Nanobody design against a Brevibacterium cupin domain

Target, a cupin domain from Brevibacterium: MSTESTGAETSRAVGGFGGAGSGAGDTGAGSGAGDTGATGEVQLDNGIFRVTRWTIEPGGVIPMHRHEHEYVVVPMVTDTMHVRNSDGTELTAELQAGVSYTRPAGSEHEASNPDGEDAVIFVEVERL

Starting nanobody, numbered sequentially along the chain: QVKLQESGGGLVQPGESLTLSCAVSVRISIFLIFGWYRQAPGKQREMVASIAQPGQKMYLDSVKGRFTVSRDNTKNTVKLQMNSLKPEDTAIYYCNALEFPRYEYEEYWGQGTQVTVSS

Co-folded model of the target and the binder:
Amino acid sequence: MSTESTGAETSRAVGGFGGAGSGAGDTGAGSGAGDTGATGEVQLDNGIFRVTRWTIEPGGVIPMHRHEHEYVVVPMVTDTMHVRNSDGTELTAELQAGVSYTRPAGSEHEASNPDGEDAVIFVEVERL
Amino acid sequence: QVKLQESGGGLVQPGESLTLSCAVSVRISIFLIFGWYRQAPGKQREMVASIAQPGQKMYLDSVKGRFTVSRDNTKNTVKLQMNSLKPEDTAIYYCNALEFPRYEYEEYWGQGTQVTVSS
């Protein structure tokens, strides 16, 4: 259930889903229409914090990825987000715009917006 | 020493409600995340609900809309309101607390309380 993980990571700015499963913040070739429907934009990486703004369009998904660092989620909208953990557990996270929360390193999950009419938008602040 | 004590379990009929309570021996404001987990006989323990500071909630899909997690910092308790209970909710329910110190986080568990929903 609980894990502890730390590590230096590199990241790149600009859209598209990267290889987040390894904890790298790389935004690889963009998620096109009909691909994932989610976009991550690295806004800042100063070696201490990495800040990524995620947008999950209706029906979109951030594919299974593992968080190598503890992180803060800052919702930009009030909505719900679906989370499927690597063990198959399916959860619904309630998001309230401007109400931040933290998550430990080591979680591995996909995040999606399966039933929304609007994009789910949040900022992740990772402590490197 | 942090101690968690669950209470409020019992035997109920389908459709009834129970409120589980988790009493915490220290100020709960030091914990970033509380969770409720359950384990049915022969199954793995699964997360049912969590509440992270300052109030972000997550729910297992099968209980969303029926269960509500909450915390009361003044009473040092975390609660799970369980409405519209079903036989498949039968399990031992555990509360769990997660503290996030900079170098190593710590996880605390209660002893569990039995919830039985008859058919």

All structures and binding effects described here were computed, and none was measured.

1. The first substitution, E107D, shortened a binder CDR3 residue that had no stable contact with the target. This design was predicted to underperform the starting nanobody and was dropped. D107 also found no partner. The pose shifted, bringing binder Y105 against target P104 and taking binder L32 off target T102, but the contacts offered no clear explanation.

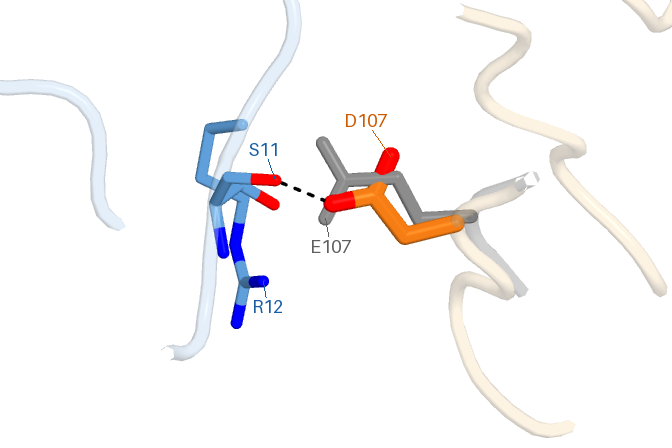
E107D near target S11 and R12, with the old binder overlaid on the new pose, the old side chain gray, the new one orange and target residues blue. These views use one predicted model apiece and draw its polar contacts as dashes; the text follows the consensus of the predictions, so the two can differ.

2. Q56I and Y105F were made together. Binder Q56, in CDR2, had rested against target Y101, while Y105, in CDR3, had no lasting contact. The predicted effect on binding was essentially nothing, so the starting design stayed. I56 reached target F17, L95, V99 and Y101, and F105 met target P104. Contacts with target T102 and V83 disappeared as the pose moved, perhaps offsetting these gains.

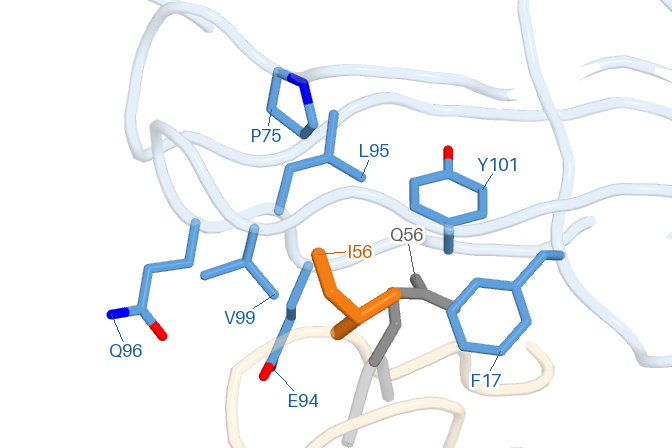
Q56I with target F17, L95, V99 and Y101.

3. Q56I was next paired with Y105W, again replacing the glutamine beside target Y101 and the unengaged tyrosine. Predicted binding went up, making this the best design so far. I56 nestled among the hydrophobic target residues L95, V99 and Y101, and W105 lay across target T102, R103 and P104. In the shifted pose, binder G55 formed a backbone hydrogen bond with target Q96. Only position 105 differed from design 2, so tryptophan's broader ring was the likely advantage.

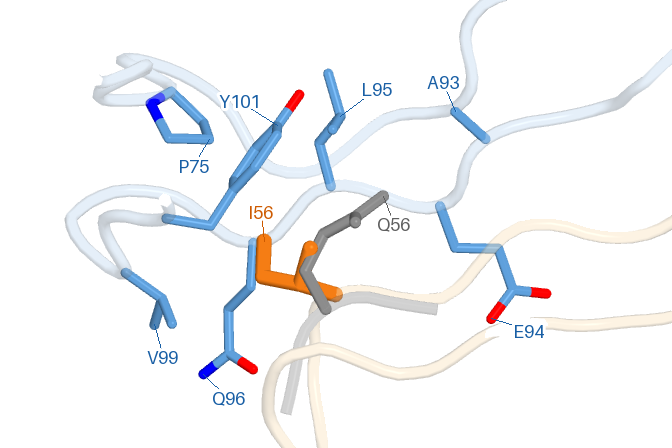
Q56I with target L95, Q96, V99 and Y101.

4. I56V and W105Y altered the binder residues covering target L95, V99 and Y101, and target T102 to P104, respectively. The variant was predicted to bind less well than design 3, which was retained. V56 touched target F17 but lost L95, Y105 kept only P104, and the backbone bond to Q96 vanished. Smaller side chains probably covered these surfaces less fully, although their separate effects were unresolved.

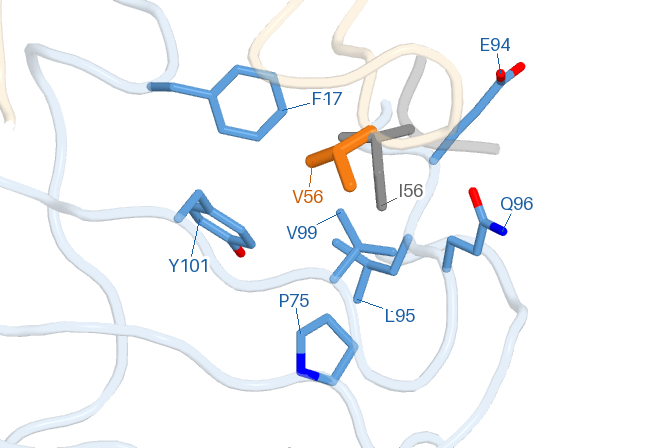
I56V with target F17, L95, V99 and Y101.

5. This design combined G55D, Y59R and F100D. Binder G55 and Y59 had made backbone hydrogen bonds with target Q96 and T92, respectively; Y59 also leaned on target E94, and F100 on target E70. The substitutions reduced predicted binding and were discarded. D55 only grazed Q96, and D100 lost E70, possibly through charge repulsion. R59 kept its backbone bond and formed a salt bridge with E94, but binder K64 lost its own bridge to that residue.

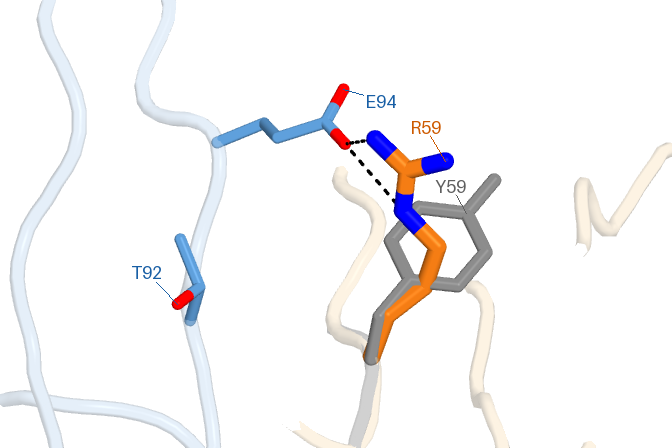
Y59R with target T92 and E94, the old binder overlaid on the new pose.

6. I33E introduced a negative charge in CDR1, where binder I33 had lightly brushed target T102 and R103. Modelled binding went down, leaving design 3 in place. E33 formed a salt bridge with R103 and touched target F17, but the pose moved and the backbone bond between binder G55 and target Q96 was lost. In this setting, the rearrangement may have cost more than the charge pair supplied.

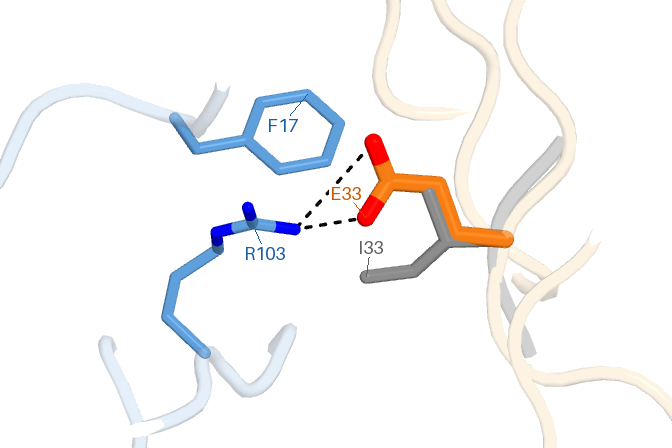
I33E with target F17 and R103, the old binder overlaid on the new pose.

7. I33L, K57S and Y59K came together. Binder I33 had been at the fringe of target T102 and R103, while K57 and Y59 were backbone-bonded to target E94 and T92, with Y59 also against E94. This binder was predicted to fall short of design 3 and was set aside. Both backbone bonds survived, S57 added a hydrogen bond to E94, and L33 met target G16 and F17. K59 bridged to E94 while binder K64 let go, suggesting that, as in design 5, one salt bridge merely replaced another.

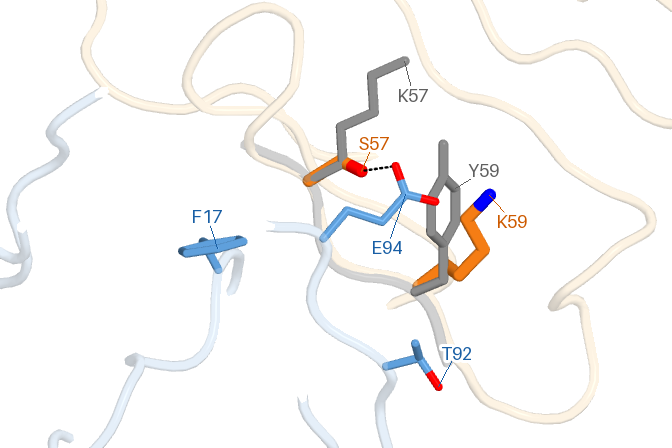
Y59K and K57S with target F17, T92 and E94.

8. F100R replaced the binder's CDR3 phenylalanine that had rested on target E70. It improved predicted binding and was carried forward in the new best design so far. The pose adjusted, and R100 formed a salt bridge with E70 despite lying near the positive target R127. Charge complementarity was the likely reason, consistent with aspartate losing this contact in design 5.

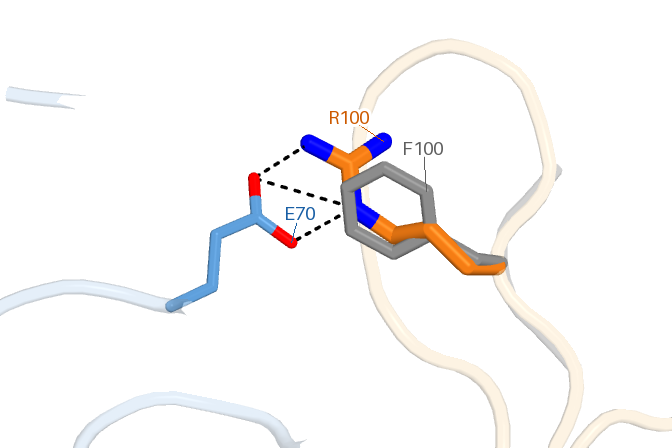
F100R with target E70, the old binder overlaid on the new pose.

9. I33E and E107D were added to design 8, in which binder I33 skimmed target T102 and P104, and E107 skimmed target T3 and S11. Predicted binding fell, and neither substitution was kept. E33 again bridged to target R103, while D107 had no persistent partner in the shifted pose. These contacts did not account for the decline.

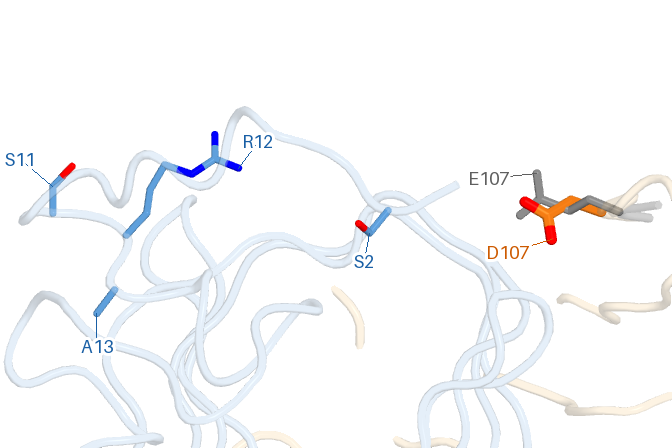
E107D with target S2, S11, R12 and A13.

10. I33E and E107D, at the same lightly engaged positions, were joined by F34L, in a binder CDR1 residue with no stable target contact. The variant was predicted to bind far more weakly than design 8 and was dropped. The pose shifted and E33 reached target R103, but L34 and D107 stayed unengaged. Only F34L distinguished this from design 9, so F34 may have supported the nanobody's own structure.

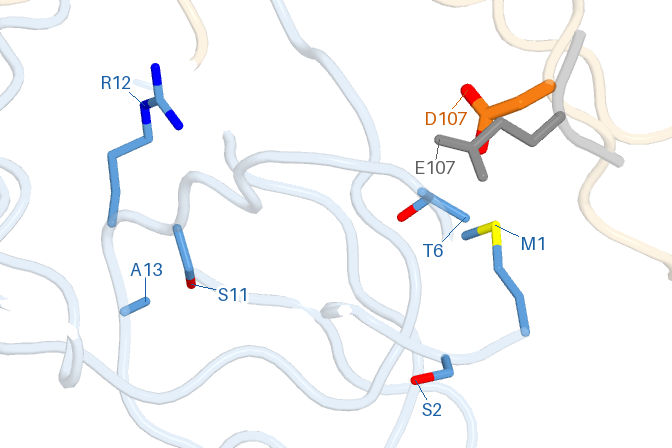
E107D with target T6, S11, R12 and A13.

11. E107D was tested alone on design 8, shortening the binder residue that had grazed target T3 and S11. It left predicted binding about the same and was not adopted. The pose moved, and D107 just reached target S5, apparently exchanging one marginal contact for another. By comparison, the decline in design 9 seemed to depend on adding I33E.

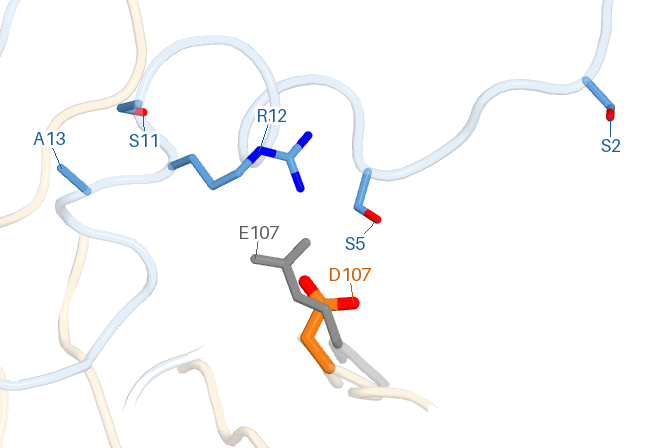
E107D with target S5, S11, R12 and A13.

12. This design combined I33E, P54G and E106Y. Binder I33 had lightly touched target T102 and P104, while P54 in CDR2 and E106 in CDR3 had no lasting contacts. Predicted binding rose, and all three substitutions entered the best design so far. In a shifted pose, E33 bridged to target R103, G54 grazed target V99, and Y106 brushed target S11, R12 and A13. That bridge had also appeared in weaker designs, so glycine's flexibility or the new tyrosine may have supplied the benefit or allowed E33 to help; no variant separated them.

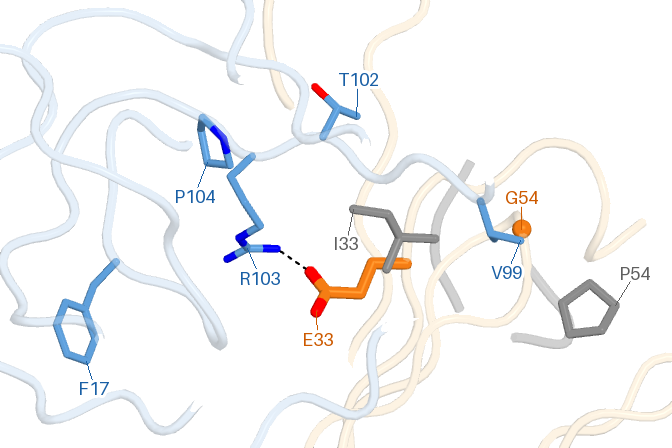
I33E and P54G with target V99, T102, R103 and P104.

13. E104Q removed the charge from a binder CDR3 residue with no steady partner on the target. The variant was predicted to match design 12, which was retained. Q104 was equally unengaged, suggesting that this charge mattered little.

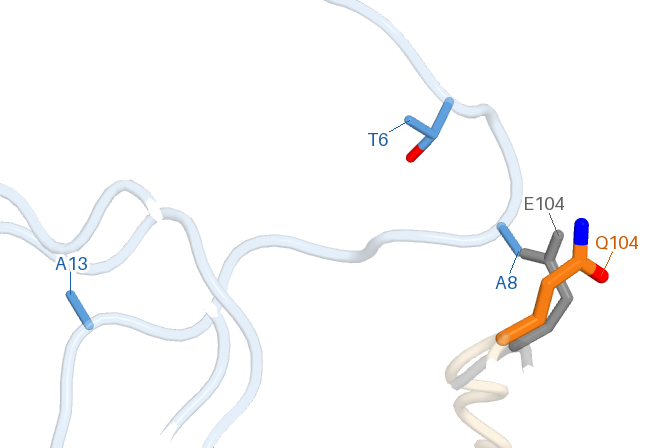
E104Q with target T6, A8 and A13.

14. L32T, L98D and W105E were made together. Binder L32 had rested on target T102, and L98 had grazed target R103. W105 had covered target T102 to P104 and hydrogen-bonded to target E70 and the A13 backbone. The substitutions weakened predicted binding and were discarded. T32 kept T102, but D98 and E105 held no stable contacts, and binder R100 lost its E70 salt bridge as the pose moved. Removing the tryptophan was a plausible cause, though it was not isolated.

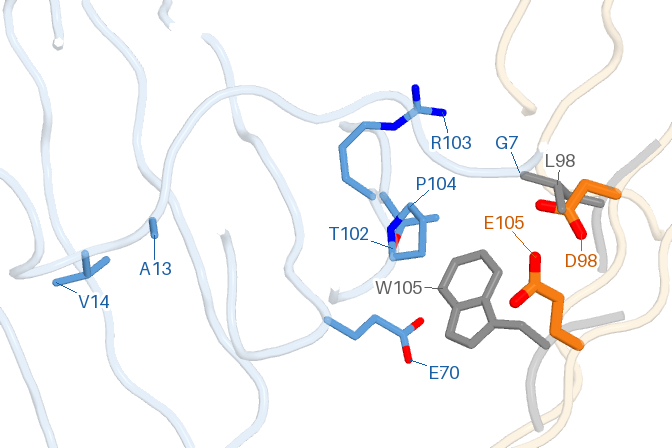
W105E and L98D with target A13, E70, T102, R103 and P104.

15. A52I, G54Y and E107M were introduced together. Binder A52 and G54, in CDR2, had lightly touched target Y101 and V99, respectively, while E107 had hydrogen-bonded through its backbone to target S11. Predicted binding dropped sharply, and the substitutions were rejected. Yet I52 pressed against Y101, Y54 still grazed V99, and M107 kept the S11 bonds while reaching target A13 and F17. The contacts did not explain the loss; the added bulk may have strained CDR2.

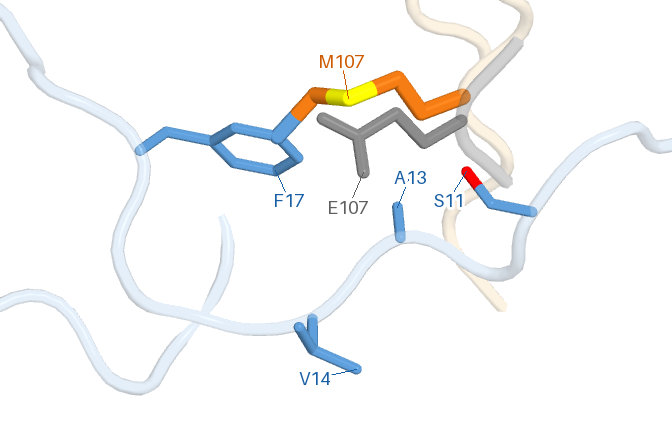
E107M with target S11, A13, V14 and F17.

Design 12 was the best overall, carrying I33E, P54G, Q56I, F100R, Y105W and E106Y. It was predicted to bind far better than the starting nanobody, with a confidently modelled interface.

Final sequence: QVKLQESGGGLVQPGESLTLSCAVSVRISIFLEFGWYRQAPGKQREMVASIAQGGIKMYLDSVKGRFTVSRDNTKNTVKLQMNSLKPEDTAIYYCNALERPRYEWYEYWGQGTQVTVSS

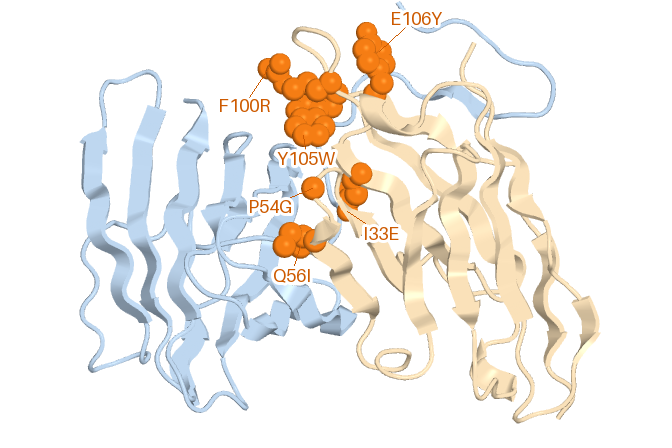
The final complex, with the target pale blue, the binder pale orange and side chains that differ from the start as orange spheres.

The predictions favored a binder whose K57, Y59 and D61 paired through their backbones with the target strand at E94, T92 and E90. Binder M58 and L60 covered target L91, D61 hydrogen-bonded to target H82 and T92, and K64 supplied a positive partner for E94. At the target's N-terminal end, the backbones of binder W105 and E107 bonded to A13 and S11.

The preferred side chains were a hydrophobic isoleucine at binder position 56 for target L95, V99 and Y101, a broad tryptophan at 105 for target T102 to P104, and a positive arginine at 100 for target E70. Glutamate at 33 complemented target R103, but was favored only alongside G54 and Y106. The predictions argued against replacing binder F34 with leucine or shrinking W105. Less certainly, because the substitutions came in groups, they also disfavored an acid at 100, a positive residue at 59 competing with K64, and added bulk at 52 and 54.